User: The target is the phosphohistidine phosphatase SixA from Pontibacterium.

Target sequence: MKVYFMRHGEASWNASSDADRPLTDNGIVRLQATLRANVERMQDVEHILHSPYLRAVQTARLAADVLAVKSLSEDARWTPDCDPHQALDMLESFSDRTILIVTHNPLVSQLVGGFCGTGIEPFDTGTLACVEAELPAMGLGTLRWKS

Starting minibinder: GTIEVTLDLSDSENFDEDKDKELRLEFEDDGIEYIVVFLIDNDKPDKLRFFVDTKDDSQPQFVEKKTEEVDISGKNHVILRFTFDGTNLILEVN

Computed backbone of the complex, before any changes:
């Protein structure tokens, strides 16, 4: 299986709640640059799964536009507090598709680090990573690249 | 030895405001590689998390040894203490 992980872009603190924090203009520009730089090696993305938080929704929509992906879904479990072991188990239902997951720290850092056996993996906002594995289990992933 | 660091949560000049607040220590002792991370990230700004991952000859990849979370709501600063004596690893947040 192959899965791409992306932490949402830079988000504004000018919002009524954390879930409603939107991307900044700078966040949008940097996300577009990162996605365009990687579009050629991401042509195999078939579906985008994202957190319901506004900043993740907006990041997923930008990714869908740049990658020409028409299939998106929202999953309330891909929030910052998700247990990385539980998140990894959820990937089993996507083993037949190449997906991009738009999510948050600390979840994405713990998950990718654990999946690939690299230890906690740094993810700044807008960081994008490609992981390949035979099975979605801790230590069985290979971190192919990170941007 | 003991490393003690004070993080000022009211002043972004100690950290890049476009980035998480992170202290990362990587070292090797007696054939064991350690990654120790203290993290306050913009996705969970009310929590300080710390992680200890290790790798040695018996395991060809890093494995999570410890993960802790501390509520830092309303604090203007935190003091992080990392103590390692070759046998015991102690992480403290005050």
């Amino acid at each position: 299986m192959k899965v791409y992980f992306m932490r949402h872009g830079e988000a504004s603190w000018n919002a009524s709640s954390d879930a409603d924090r939107p991307l900044t203009d700078n966040g949008i520009v940097r996300l577009q640059a990162t996605l365009r730089a990687n579009v050629e090696r991401m042509q195999d993305v078939e579906h985008i799964l994202h957190s319901p938080y506004l900043r993740a929704v907006q990041t997923a929509r930008l990714a869908a536009d740049v990658l020409a992906v028409k299939s998106l879904s929202e999953d309330a479990r891909w929030t910052p507090d998700c247990d990385p072991h539980q998140a990894l188990d959820m990937l089993e239902s996507f083993s037949d598709r190449t997906i991009l997951i738009v999510t948050h720290n600390p979840l994405v850092s713990q998950l990718v680090g654990g999946f690939c056996g690299t230890g906690i993996e740094p993810f700044d906002t807008g960081t994008l990573a490609c992981v390949e594995a035979e099975l979605p289990a801790m230590g069985l992933g290979t971190l192919r690249w990170k941007s | 030895g003991t490393i003690e660091v004070t993080l000022d949560l009211s002043d972004s000049e100690n950290f890049d405001e476009d980035k998480d607040k992170e202290l990362r220590l990587e070292f090797e002792d007696d054939g064991i590689e350690y990654i120790v991370v203290f993290l306050i990230d913009n996705d969970k700004p009310d929590k300080l998390r710390f992680f200890v991952d290790t790798k040695d000859d018996s395991q060809p990849q890093f494995v999570e040894k410890k993960t802790e979370e501390v509520d830092i709501s309303g604090k203007n600063h935190v003091i992080l203490r990392f103590t390692f004596d070759g046998t015991n690893l102690i992480l403290e947040v005050n």

All structures and outcomes here are model predictions rather than experimental measurements.

What does D18→G do? This binder loop aspartate sits near the target's E10, another negative charge.

Reply: Predicted binding is weaker, and the variant has no reliable placement on the target. Removing a repulsion might have helped, so the contacts leave this unexplained. The starting binder remains the best design so far.

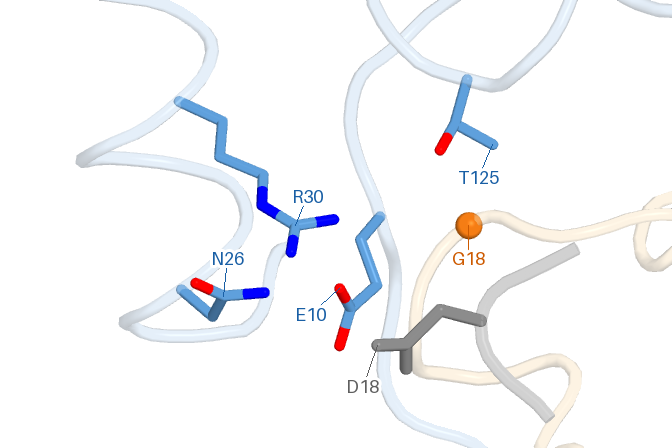
Binder D18→G near target E10, N26, R30 and T125, with the old side chain gray, the new one orange and target residues blue. These views use one predicted model apiece and draw its polar contacts as dashes; the description keeps to bonds found in a majority of the models.

User: What about N42→R? This loop asparagine rests against target W13, and its backbone hydrogen-bonds to target R21.

Reply: It is predicted to impair binding, leaving the new contacts uncertain. A long, positive side chain may be unwelcome so near the target's own arginines.

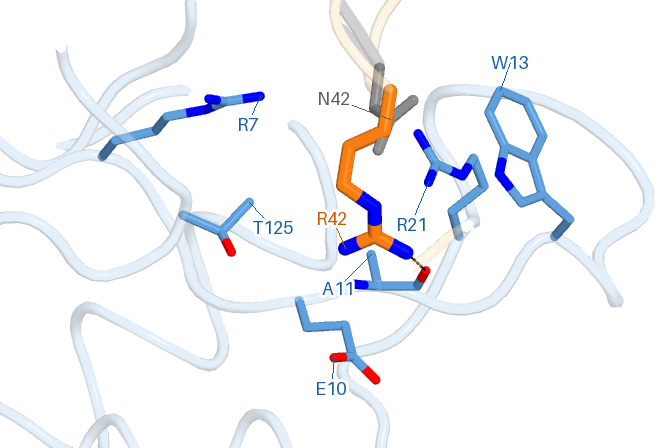
N42→R with target R7, W13 and R21.

User: And K19→H, at a loop lysine that only grazes target D124?

Reply: Predicted affinity decreases, with no dependable bound arrangement. So faint a contact explains little, though the lysine's charge may complement the target's aspartate.

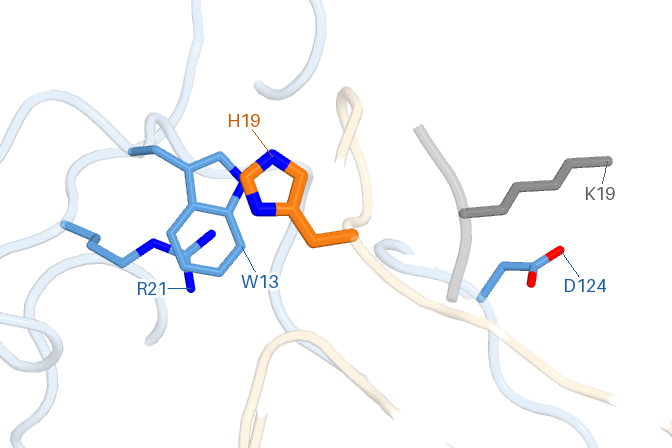
K19→H overlaid on the earlier pose, with target W13, R21 and D124.

User: Next are K44→V and F62→N, both in loops. The lysine lies against target P80, D81 and P106, forming a salt bridge with D81. The phenylalanine covers target T118 and G119 and shares a backbone hydrogen bond with G117.

Reply: This variant is expected to be a much weaker binder, and its position is unresolved. Both mutations shrink side chains that lay against the target, but this pair cannot separate their effects.

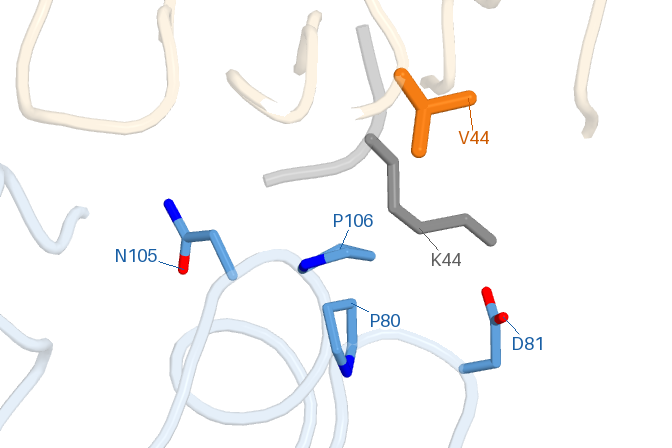
K44→V overlaid on the earlier pose, with target P80, D81 and P106.

User: How does F51→L fare? The ring sits on the binder's fourth strand, against target Q110 and I120.

Reply: Predicted binding is weaker, and no clear binding mode emerges. Leucine is still hydrophobic, so this spot probably favors the broader, flatter surface of a ring.

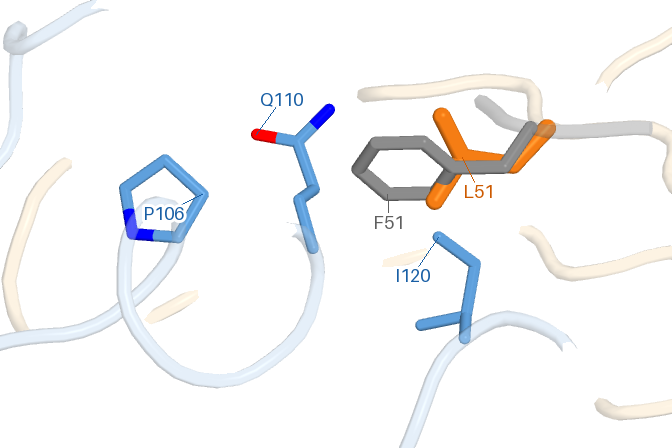
F51→L with target P106, Q110 and I120.

User: What about R24→K with D43→E? R24, on the second strand, hydrogen-bonds to the backbone of target I120. Loop residue D43 forms salt bridges with target R7 and R55, hydrogen-bonds to H8, H104 and N105, and touches P80.

Reply: Predicted affinity decreases sharply, and the binder cannot be placed with confidence. Both charges are preserved, which suggests that geometry matters. Glutamate may be too long for the pocket, or lysine may miss the hydrogen bond that arginine makes.

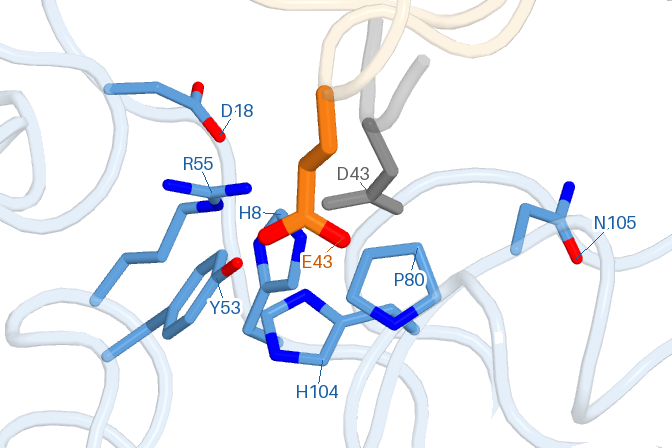
D43→E overlaid on the earlier pose, with target H8, R55, H104 and N105.

User: Suppose D43→S replaces that same pocket aspartate, alongside Q61→G, at a loop glutamine touching target G117 and G139.

Reply: The pair is predicted to impair binding greatly, with no trustworthy contacts to inspect. Serine cannot form salt bridges with the target's arginines, a plausible cause, but glycine also removes a side chain and may loosen its loop.

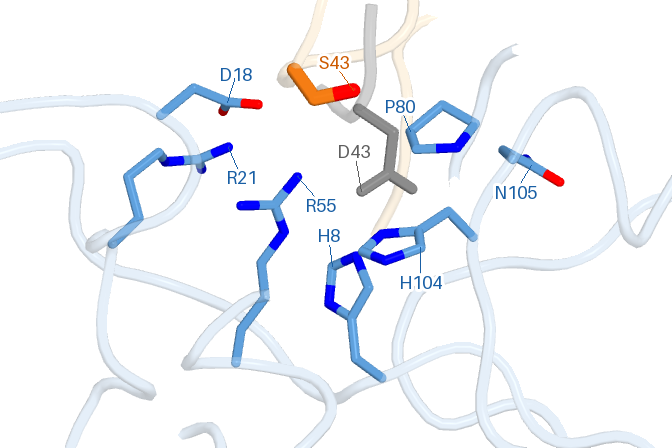
D43→S overlaid on the earlier pose, with target H8, R21, R55 and H104.

User: And R24→F with R49→K? R24 has its hydrogen bond to the target's I120 backbone, while R49, on the fourth strand, leans on target P106.

Reply: Predicted binding is far weaker, and the docking is uncertain. A phenylalanine side chain cannot donate that hydrogen bond, and lysine lacks arginine's flat end for lying against proline. Either could contribute.

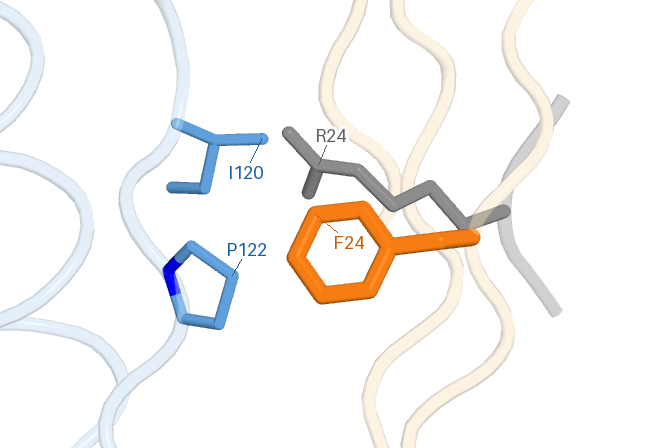
R24→F overlaid on the earlier pose, with target I120 and P122.

User: What happens with K44→Q and D53→E? K44 pairs with target D81 beside P80 and P106. D53, on the fourth strand, touches target G119 and hydrogen-bonds to the I120 backbone.

Reply: A much weaker binder is expected, with no settled orientation. The longer acid might crowd the target's backbone, or glutamine might fit poorly by the prolines, but neither mutation is isolated.

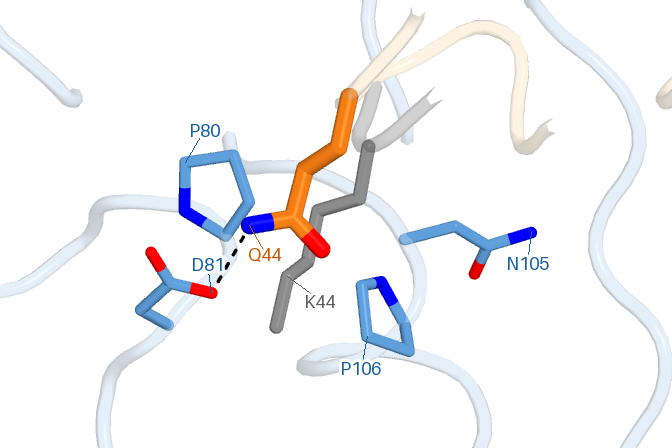
K44→Q with target P80, D81 and P106.

User: Consider K19→M with D20→N. K19 just brushes target D124, and its loop neighbor D20 makes a salt bridge with target R7 and a hydrogen bond to N105.

Reply: Predicted affinity decreases greatly, and the complex is poorly defined. Asparagine keeps aspartate's shape but loses the charge that pairs with R7. That is a likely cost, though the earlier change at binder position 19 also hurt the prediction.

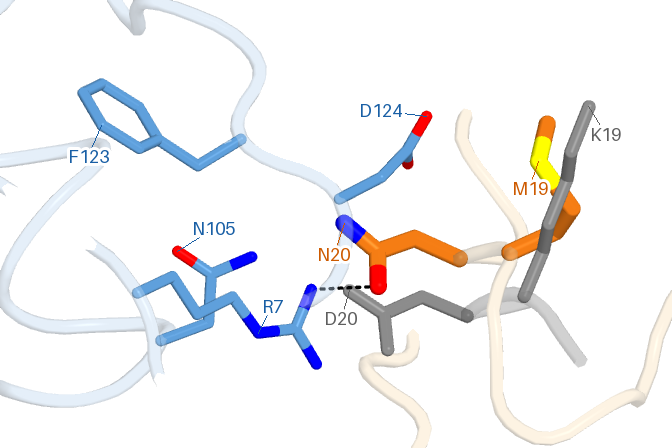
D20→N and K19→M with target R7, N105 and D124.

User: What does F62→N do alone, where the ring covers target T118 and G119 and the backbone bonds to G117?

Reply: It is predicted to impair binding severely, again without a credible placement. The ring probably holds the backbone hydrogen bond in position by lying across the target's loop. This mutation could account for the earlier result with K44→V, so valine's own effect remains unknown.

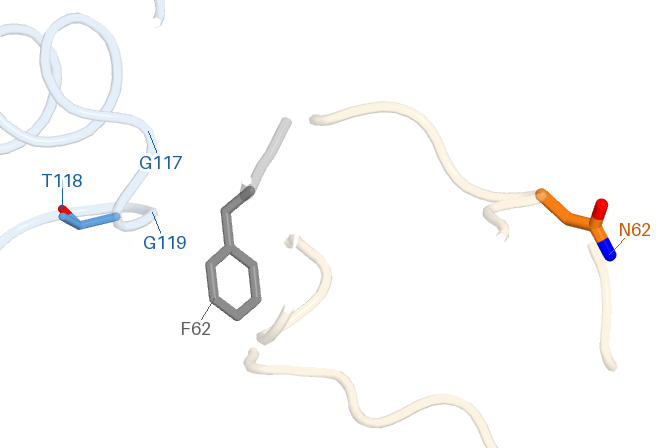
F62→N overlaid on the earlier pose, with target G117, T118 and G119.

User: And K44→H alone, at the lysine that contacts target P80 and P106 and pairs with D81?

Reply: Predicted binding is much stronger, making this the best design so far, and H44 carries forward. The histidine touches only target P80, so the lysine's salt bridge appears dispensable.

Elsewhere, binder D41 gains a salt bridge and N42 a hydrogen bond with target R7, while binder D18 hydrogen-bonds to target T125. Binder N42 leaves target W13 and R21, and D43 no longer presses against target H8. The compact ring may let this loop settle more favorably around R7.

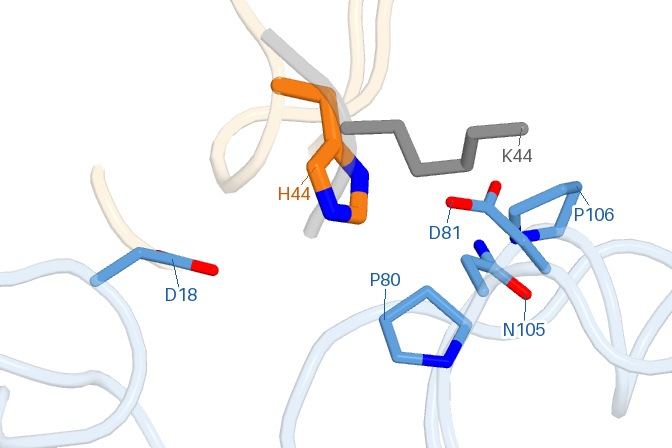
K44→H with target P80, D81 and P106.

User: From there, what about D20→L and D41→G? Both loop aspartates form salt bridges with target R7 and contact N105, and D20 also lies near the negative target D124.

Reply: This is expected to be a far weaker binder, with no convincing fit to the target. Losing both acids around R7 probably outweighs any relief of repulsion from D124, though their separate shares are unknown. The K44→H design stays ahead.

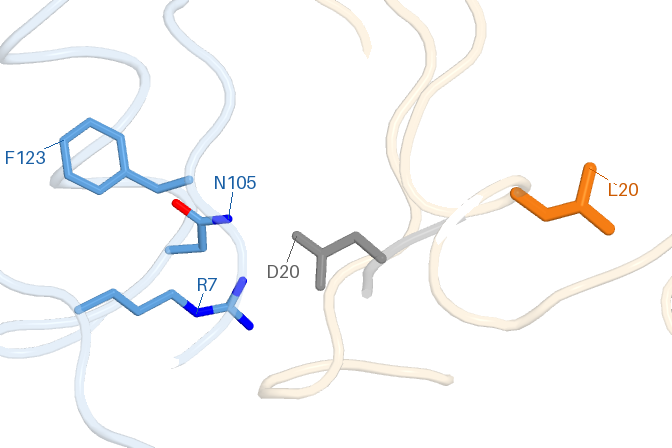
D20→L overlaid on the earlier pose, with target R7, N105 and F123.

User: How about D16→E with E22→F? Loop residue D16 makes only glancing contact with target R30, as does E22, on the second strand, with target P122.

Reply: Predicted affinity increases, and both mutations join the best design so far. F22 rests on target P122, while E16 makes no consistent contact. Binder R24 gains a hydrogen bond to the target's T118 backbone. Binder D18 loses its links to target R30 and T125, and D53 its hydrogen bond to I120.

Aromatic rings stack well on proline, which makes F22 the likelier contributor, but no variant isolates it.

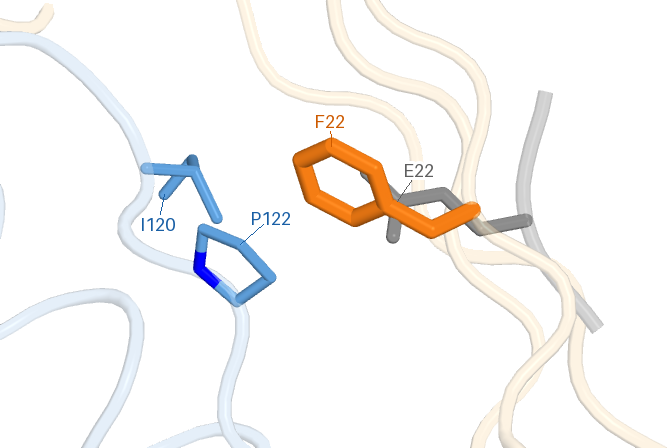
E22→F with target I120 and P122.

User: What about D18→G together with Q61→V? The aspartate is near the like-charged target E10, and the glutamine touches target G117 and G139.

Reply: The pair is predicted to improve binding, and both are kept. G18 hydrogen-bonds through its backbone to target T125, including a backbone-to-backbone bond, and V61 sits against target G117. Binder E17 now hydrogen-bonds to target N26 and touches R30, though it approaches E10. Binder N42 loses its hydrogen bond to target R7.

Glycine may let the loop draw closer to T125. Since D18→G alone weakened predicted binding in the starting design, either its effect depends on the other mutations or valine supplies the gain.

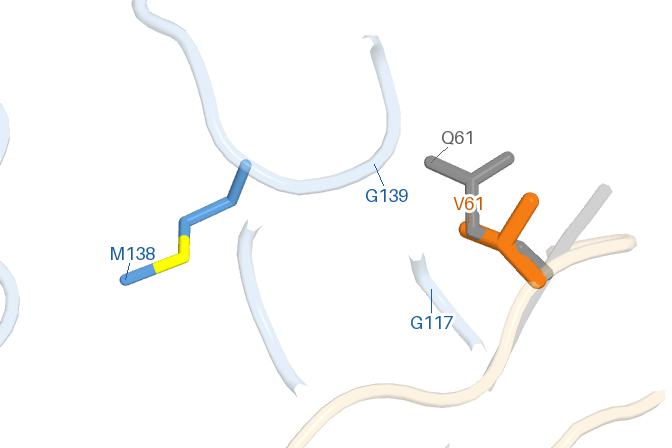
Q61→V with target G117, M138 and G139.

User: Which design is best overall, and what does this target want?

Reply: The best carries D16→E, D18→G, E22→F, K44→H and Q61→V. Its predicted binding is far stronger than the starting design's, and its interface is modelled with confidence.

Final sequence: GTIEVTLDLSDSENFEEGKDKFLRLEFEDDGIEYIVVFLIDNDHPDKLRFFVDTKDDSQPVFVEKKTEEVDISGKNHVILRFTFDGTNLILEVN

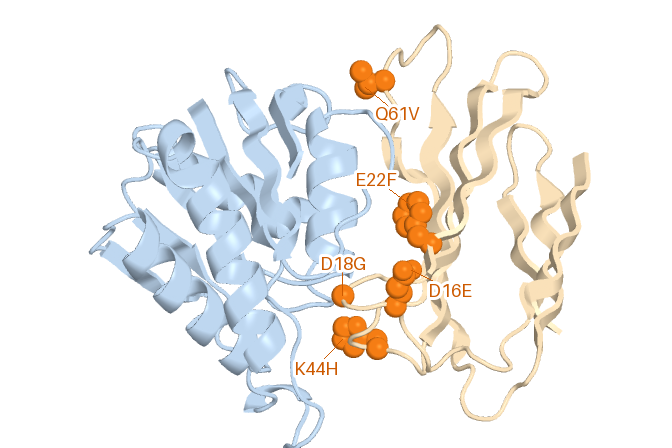
The whole final complex, with the target pale blue, the binder pale orange and side chains that differ from the start as orange spheres.

The predictions favor short acidic side chains facing the target's arginines: binder D43 pairs with R7, R21 and R55, and D20 and D41 also engage R7. They favor aromatic rings along the target's G117 to P122 stretch, with binder F62 on T118, F51 on Q110 and I120, and F22 on I120 and P122. Binder R24 adds a hydrogen bond to the target's backbone there.

Near the target's prolines, the predictions favor binder H44 against P80, with R49 resting on P106 and pairing with D81. Binder G18 suits target T125 in this final setting, and V61 fits against target G117.

The clearest changes to avoid, each tried alone, are leucine at binder position 51, asparagine at 62, arginine at 42 and histidine at 19. Replacing binder D20, D41, D43 or R24 also looks risky, even with a similar residue, although that evidence comes only from paired mutations.